Researcher: The target is a flagellar export chaperone from Salinisphaera, and its helical surface mixes greasy side chains with charged ones. How does a minibinder cover the first kind without stranding the second?

The target sequence is MNEQQQDIVAGYAALLELNKKMIEIAVAGEWENLVEMKSEHLCQVETLMSIEYDVAVNDAFREAKRAVLIQIAATEQELRDRLQLRMDELSGAISQARSQRRVKKAYEKAAIC

The starting binder is SVEALLEEAKEILKESSSEESIIRVSDLLPKASYAQAKEIFRSNAKNDPVLEELFEDVFGEPQ

Folding the sequences together gives this model.
């Protein structure tokens, strides 16, 4: 791989490390820090894509990039799962209260006073 | 857009740290992450069946 290709692969590796950090922040429930780190991640993605636009492609580069992308996909999925779990916990409490009220209303209607 | 979603999340957290605000941010962040990751994989998945399959598995876009 040439120097440009190595820099691109390193760029994807940096994105992977940001994903790992974001997962830790999400587990800790530090929402403001999570939003800020996602903003940094966005900036790095935009920079990387602009640089990669003109970079030559060969099999070694593609293979190295794919190995990192597989890990990025795994960490993206884990981050999404963690955020979904937290959202379900909070929404579940609200949804459970709403669902219990609907069930109570339906029961009262069926009782017909 | 990803930038718009993140700015909305920042504004929500500036105004309040209530459970309702956290739920809203928890909804916005995955959407922003999904949109940006989708862009990365779409550009790299062209003529790469491994990445195409991975894209479908991770981001849930059916054929």
């Amino acid at each position: 791989m040439n120097e440009q290709q190595q820099d691109i692969v390193a760029g994807y590796a940096a994105l992977l490390e940001l994903n790992k950090k974001m997962i830790e922040i999400a587990v800790a429930g530090e929402w403001e820090n999570l939003v800020e780190m996602k903003s940094e991640h966005l900036c790095q993605v935009e920079t990387l894509m602009s640089i990669e636009y003109d970079v030559a492609v060969n099999d070694a580069f593609r293979e190295a990039k794919r190995a990192v992308l597989i890990q990025i996909a795994a960490t993206e999925q884990e981050l999404r799962d963690r955020l979904q779990l937290r959202m379900d916990e909070l929404s579940g409490a609200i949804s459970q209260a709403r669902s219990q009220r609907r069930v109570k209303k339906a029961y009262e209607k069926a009782a017909i006073c | 857009s990803v930038e718009a979603l993140l700015e909305e999340a920042k504004e929500i957290l500036k105004e309040s740290s209530s459970e309702e605000s956290i739920i809203r941010v928890s909804d916005l962040l995955p959407k922003a992450s999904y949109a940006q990751a989708k862009e990365i994989f779409r550009s790299n998945a062209k003529n790469d069946p491994v990445l195409e399959e991975l894209f479908e598995d991770v981001f849930g876009e059916p054929q």

Modeller: All structures and outcomes here are model predictions, untested by experiment. Each round starts from the best design so far. Mutated residues are the binder's, and the partners they touch are the target's.

Researcher: What happens with lysine in place of Ile22, aspartate in place of Ser33 and tyrosine in place of Asp48? Ile22 rests on Trp31 and Leu90, Ser33 hydrogen-bonds to Lys38 and Glu76, and Asp48 pairs with Arg66.

Modeller: The modelled interface deteriorates sharply, leaving no reliable pose. Charging a greasy contact, putting an acid near Glu76 and removing a salt bridge could each contribute. The starting design stays.

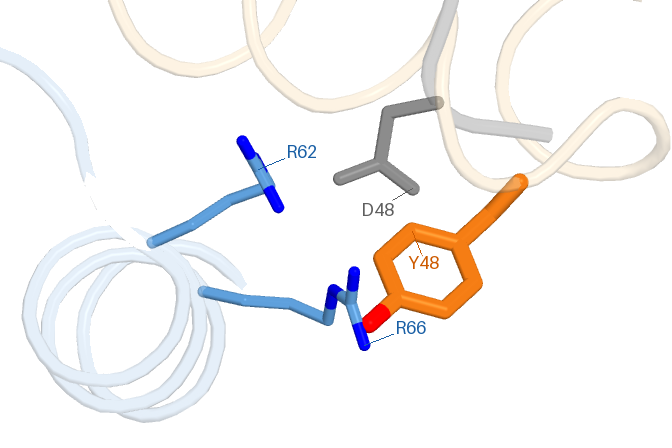
Tyrosine in place of Asp48, overlaid on the starting pose near Arg62 and Arg66, with the old side chain gray, the new orange and the target blue. Throughout, dashed lines are the polar contacts of just the one model drawn; the discussion ignores those that don't recur across predictions.

Researcher: And phenylalanine in place of Ile23, which touches Leu90 and Ile94, with valine in place of Ser33?

Modeller: The modelled interface improves, and both carry forward. Phe23 only grazes the target, while Val33 packs against Lys38, Leu79 and Arg80. Nonpolar packing may suit that spot better than hydrogen bonding, though neither mutation is isolated.

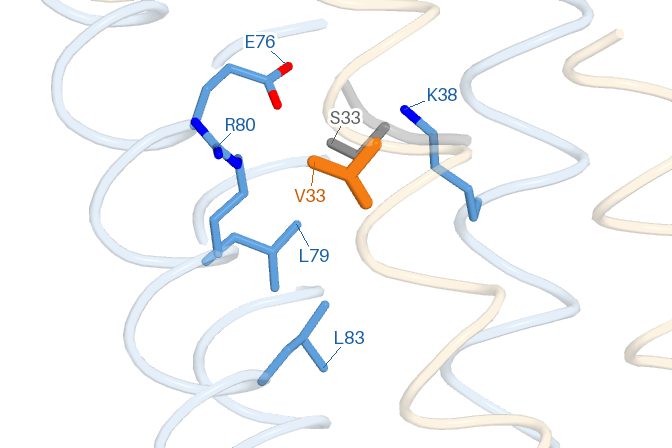
Valine in place of Ser33, with Lys38, Glu76, Leu79 and Arg80.

Researcher: Ser26 sits against Trp31 and Met87. What about alanine in place of Ser26?

Modeller: Alanine is kept, since the modelled interface improves. Its partners are the same, so the likely benefit is shedding a hydroxyl in greasy surroundings, along with alanine's preference for helices.

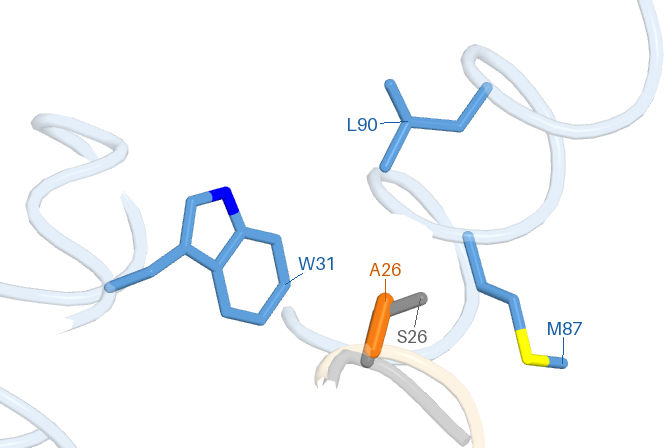
Alanine in place of Ser26, beside Trp31, Met87 and Leu90.

Researcher: How about arginine in place of Leu54, which contacts Ile70 and Ala73 from the binder's third helix?

Modeller: The modelled interface is about unchanged, so leucine stays. Arginine still reaches Ile70, perhaps using its hydrocarbon stem.

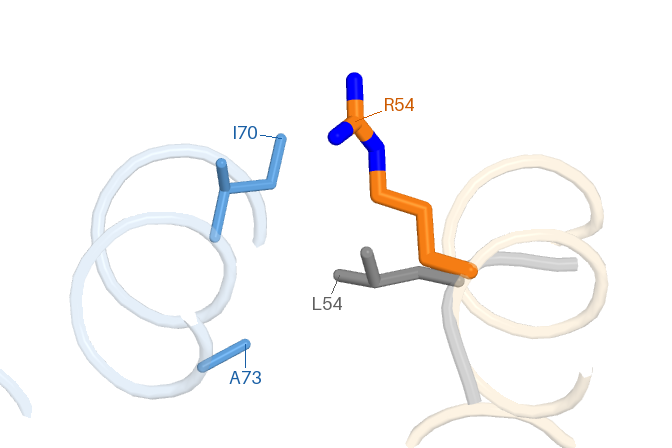
Arginine in place of Leu54, near Ile70 and Ala73.

Researcher: Take leucine in place of Val2, on Leu42, and glutamate in place of Asp48, the loop residue paired with Arg66.

Modeller: Both are dropped, as the modelled interface deteriorates markedly. Leu2 retains Leu42, and Glu48 bridges Arg62 as well as Arg66, so the contacts don't explain the loss.

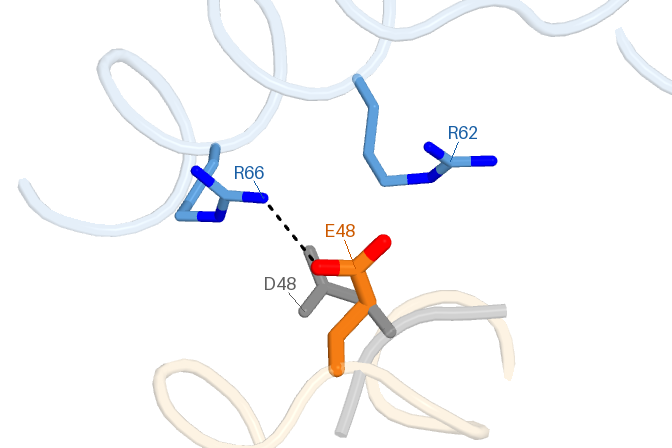
Glutamate in place of Asp48, with Arg62 and Arg66.

Researcher: What about leucine in place of Phe23, glutamate in place of Ala37 and isoleucine in place of Val50? Phe23 now covers Met87, Leu90, Ser91 and Ile94, Ala37 touches Glu76, and Val50 touches Arg66.

Modeller: The modelled interface holds level, and none is adopted. Leu23 keeps Ser91 and Ile94, and Ile50 keeps Arg66. Glu37 pairs with Arg80 but sits near Glu76, so attraction and repulsion may cancel.

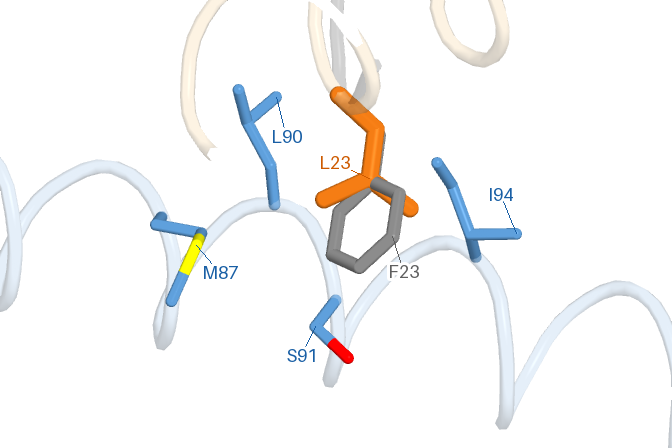
Leucine in place of Phe23, among Met87, Leu90, Ser91 and Ile94.

Researcher: And isoleucine in place of Val25, which skims Trp31 and Val35, with tyrosine in place of Phe41, which lies on Leu69, Ile72 and Ala73?

Modeller: The modelled interface deteriorates, so neither stays. Ile25 remains marginal. Tyr41 hydrogen-bonds to the target backbone but loses Ile72, and a hydroxyl may be costly in this nonpolar patch.

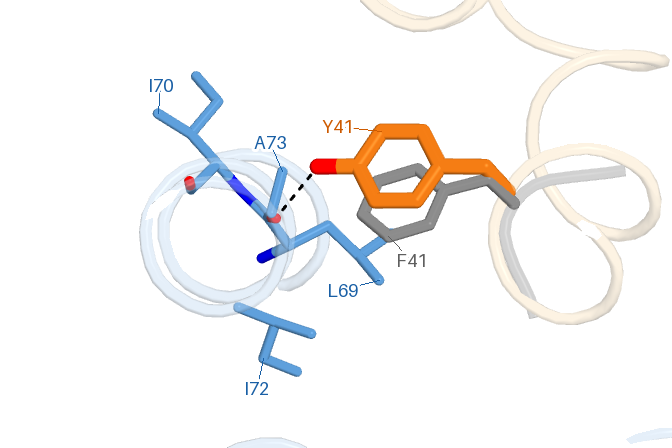
Tyrosine in place of Phe41, against Leu69, Ile70, Ile72 and Ala73.

Researcher: Ser43 touches Met49. What does phenylalanine in place of Ser43 do?

Modeller: It improves the modelled interface and is retained. The ring spans Met49 and Glu52, probably covering surface that serine is too small to reach.

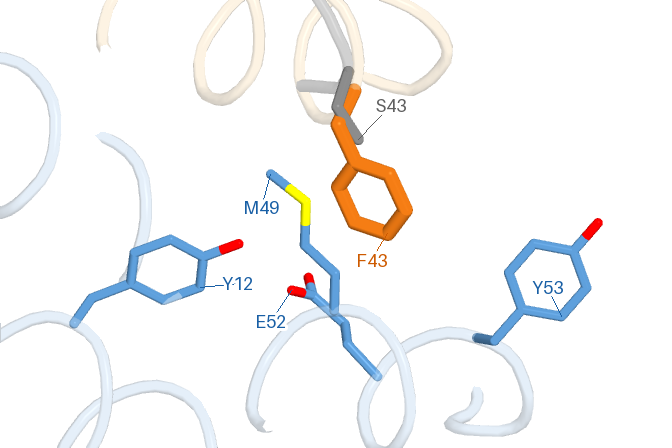
Phenylalanine in place of Ser43, with Tyr12, Met49, Glu52 and Tyr53.

Researcher: Consider isoleucine in place of Val2, on Leu42, plus aspartate in place of Leu29, which nestles against Trp31, Leu34 and Val35.

Modeller: The modelled interface deteriorates severely, with no dependable pose, and both are discarded. Burying an acid in that hydrophobic patch is the likelier cause, though position 2 may contribute.

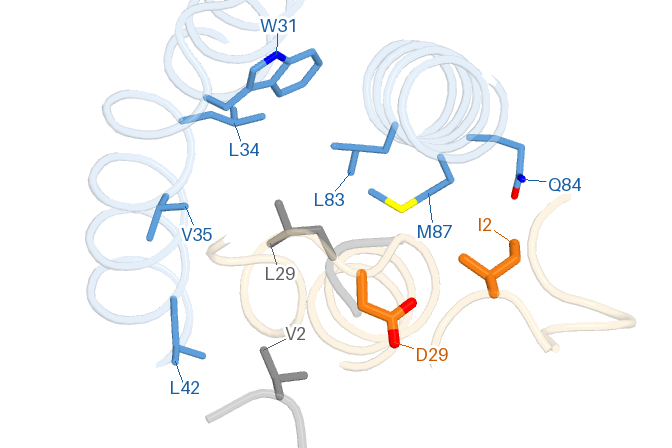
Aspartate in place of Leu29 and isoleucine in place of Val2, with Trp31, Leu34, Val35 and Leu42.

Researcher: What of isoleucine in place of Phe23, on Met87, Ser91 and Ile94, and histidine in place of Phe43, on Met49 and Glu52?

Modeller: Little changes in the modelled interface, so both phenylalanines remain. Ile23 touches Leu90 and Ile94, while His43 keeps Met49 and hydrogen-bonds to Glu52. Both positions seem to allow alternatives.

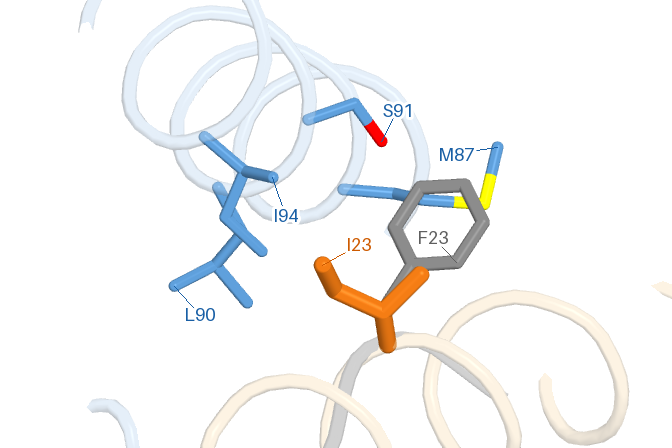
Isoleucine in place of Phe23, near Met87, Leu90, Ser91 and Ile94.

Researcher: Asn44 hydrogen-bonds to Tyr12 and Lys65 and leans on Leu69. How does glutamine in place of Asn44 fare?

Modeller: The modelled interface is much the same, and asparagine stays. The longer amide adds a hydrogen bond to Glu52, which may merely replace bonds to water.

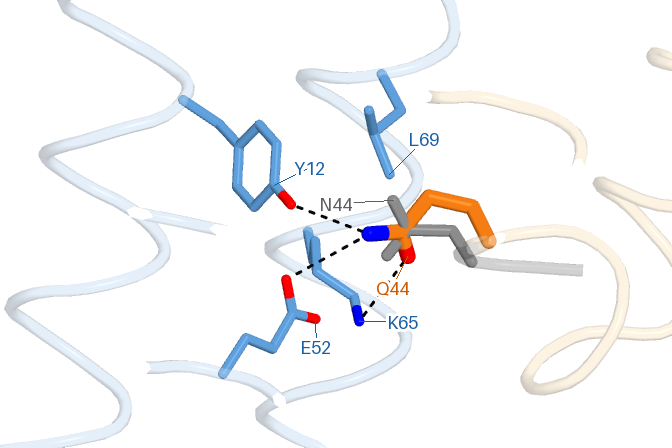
Glutamine in place of Asn44, with Tyr12, Glu52, Lys65 and Leu69.

Researcher: And arginine in place of Gln36, which touches Val45?

Modeller: The modelled interface deteriorates greatly, so it is rejected. Arg36 gains Leu42 and a salt bridge to Glu46, but binder residues Val33 and Ile40 lose Arg80 and Met49, respectively. Its bulk may shift the helix.

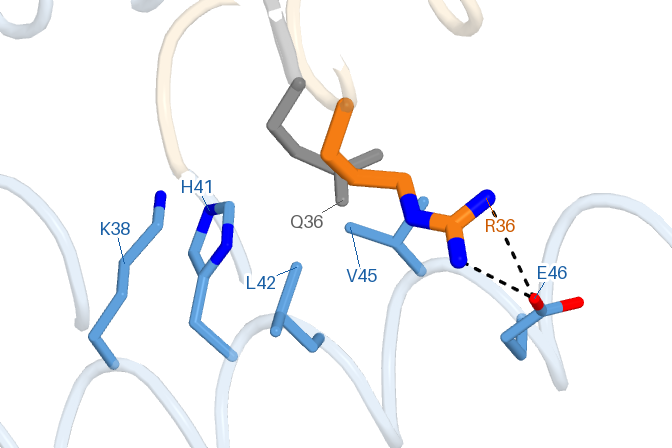
Arginine in place of Gln36, near Leu42, Val45 and Glu46.

Researcher: What about alanine in place of Leu29, on Trp31, Leu34 and Val35?

Modeller: Leucine stays, because the modelled interface deteriorates. Alanine hardly reaches Trp31, Leu34 or Leu83, suggesting that this patch needs bulk as well as nonpolar character.

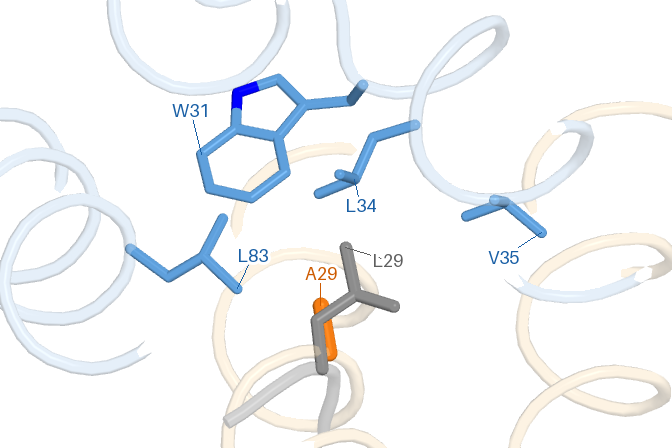
Alanine in place of Leu29, with Trp31, Leu34, Val35 and Leu83.

Researcher: Take valine in place of Ile40, on Val45 and Met49, with lysine in place of Phe43, on Met49 and Glu52.

Modeller: The modelled interface deteriorates, and the pair is set aside. Both new side chains only brush the target, so lost packing around Val45 and Met49 is a plausible cause.

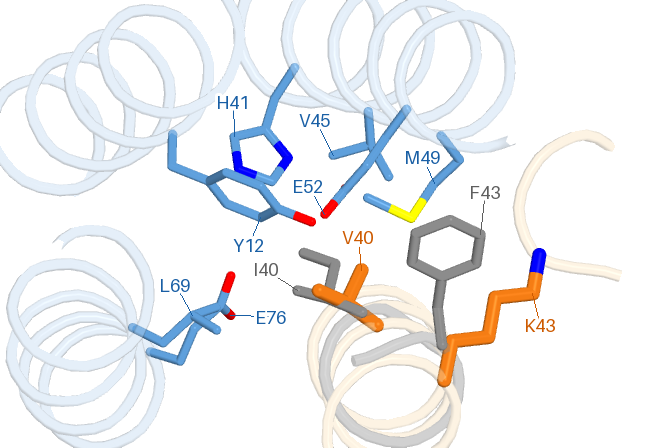
Valine in place of Ile40 and lysine in place of Phe43, near Val45, Met49 and Glu52.

Researcher: Pro30, within the binder's second helix, touches Leu83. What happens with aspartate in place of Pro30?

Modeller: The modelled interface improves substantially, making this the best design so far. Asp30 forms a salt bridge with Arg80 and packs against Leu83 and Met87. Removing proline may also relax the helix by restoring a backbone hydrogen bond.

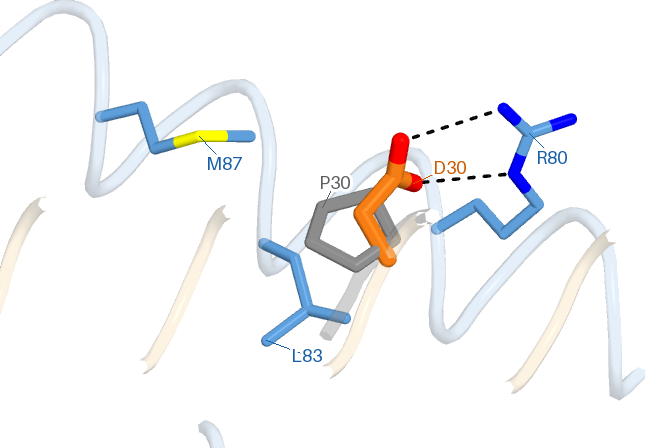
Aspartate in place of Pro30, with Arg80, Leu83 and Met87.

Researcher: How about methionine in place of Glu3, glutamine in place of Asn44 and threonine in place of Asn47? Glu3 grazes Leu42, Asn44 bonds to Tyr12 and Lys65, and Asn47 makes a backbone hydrogen bond with Arg62.

Modeller: All three carry forward, as the modelled interface improves. Met3 settles on Leu42, Gln44 adds Glu52, and Thr47 adds Val57 while keeping the Arg62 bond. Glutamine alone was neutral earlier, so the new nonpolar contacts may matter more.

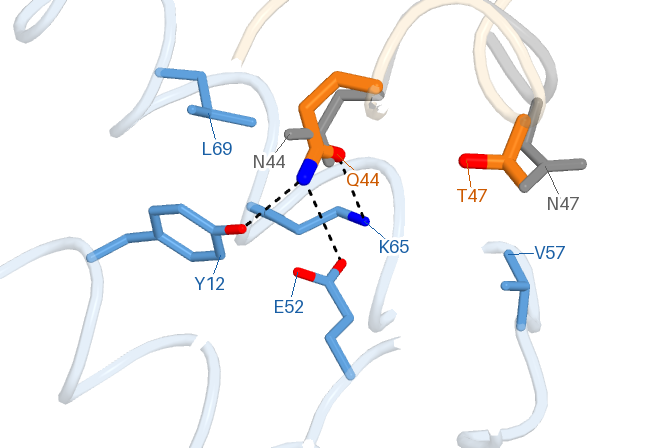
Glutamine in place of Asn44 and threonine in place of Asn47, with Tyr12, Glu52, Val57 and Lys65.

Researcher: And isoleucine in place of Asp27, on Met87, with asparagine in place of Ala37, just touching Glu76?

Modeller: The modelled interface deteriorates, and neither is kept. Ile27 still meets Met87 and Asn37 packs against Glu76, which leaves the decline unexplained.

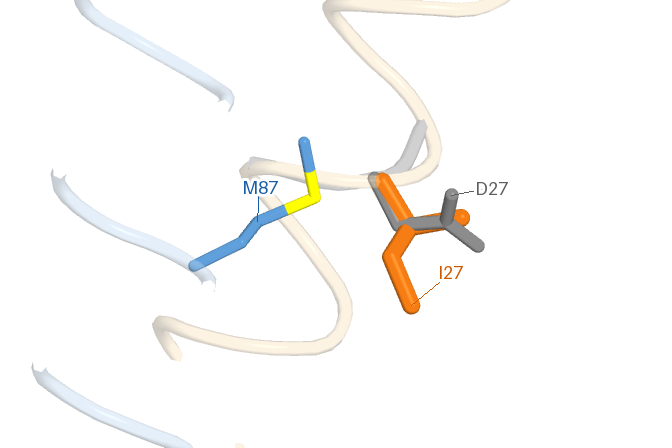
Isoleucine in place of Asp27, beside Met87.

Researcher: What about leucine in place of Asp27, on Met87, and valine in place of Gln36, now on Leu42 and Val45?

Modeller: No real change appears in the modelled interface, so the best design so far stands. Leu27 keeps Met87, and Val36 trades Leu42 for Lys38, apparently an even exchange.

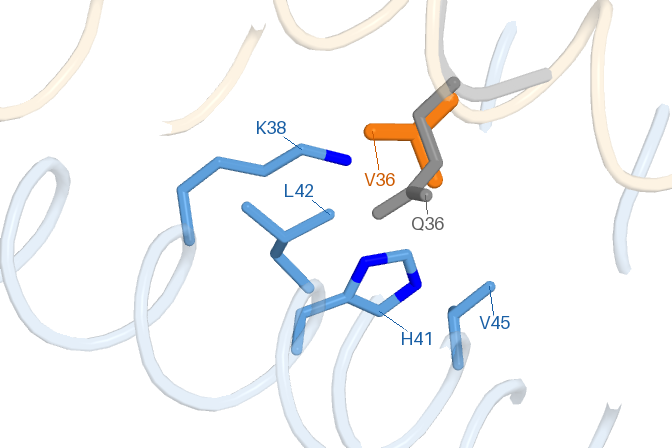
Valine in place of Gln36, with Lys38, His41, Leu42 and Val45.

Researcher: Consider serine in place of Leu6, phenylalanine in place of Lys10 and tryptophan in place of Gln36. Leu6 covers Lys38, Ser39 and Leu42. Lys10 touches Val35, pairs with Glu36 and hydrogen-bonds to Ser39. Gln36 contacts Leu42 and Val45.

Modeller: The modelled interface deteriorates steeply, and all are discarded. Ser6 scarcely makes contact, Phe10 packs but loses both polar bonds, and Trp36 adds bulk without new partners. Any of these could be responsible.

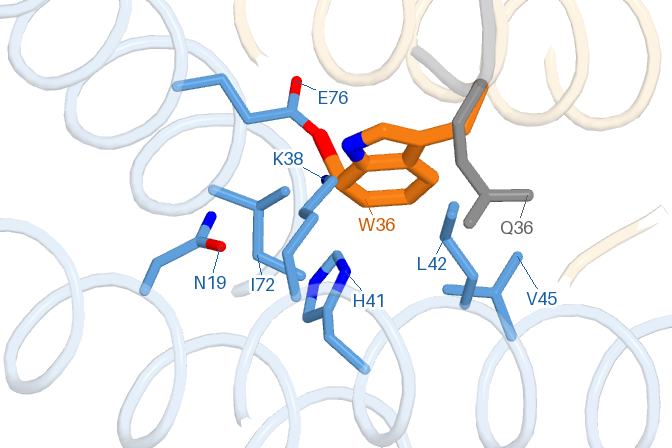
Tryptophan in place of Gln36, near Lys38, His41, Leu42 and Val45.

Researcher: Which design is best overall?

Modeller: The one carrying Met3, Phe23, Ala26, Asp30, Val33, Phe43, Gln44 and Thr47. Its modelled interface is confidently predicted and greatly improves on the start.

Its sequence is SVMALLEEAKEILKESSSEESIFRVADLLDKAVYAQAKEIFRFQAKTDPVLEELFEDVFGEPQ

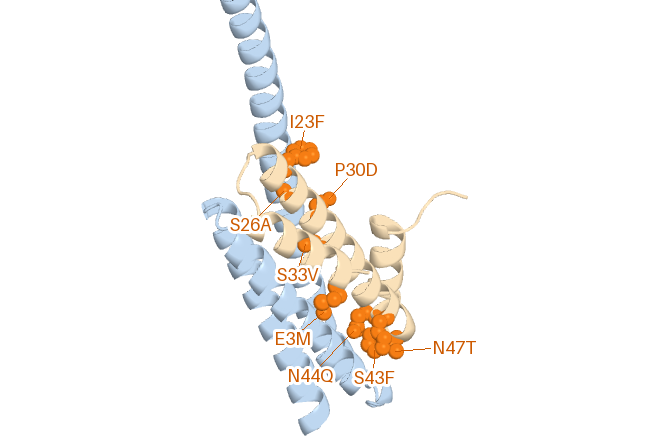
The final complex, with the target pale blue, the binder pale orange and the mutated side chains as orange spheres.

Researcher: So what does this target want from a binder?

Modeller: The predictions favor nonpolar packing along the binder's second helix: alanine at 26 and a bulky aliphatic residue at 29 against the target's Trp31 patch, and a ring at 43 over Met49. Grouped mutations less firmly support hydrophobic residues at binder positions 6, 22, 33, 40 and 41, while 23 accepts several.

Among polar residues, they most clearly favor aspartate over proline at 30, facing the target's Arg80. The best design also keeps binder Lys10 and Asp48 paired with target Glu36 and Arg66, and an amide at 44 by target Tyr12 and Lys65.

They disfavor shrinking binder Leu29, placing arginine at 36 and, probably, burying charge in greasy patches. An extra hydrogen bond or salt bridge does not by itself promise stronger predicted binding.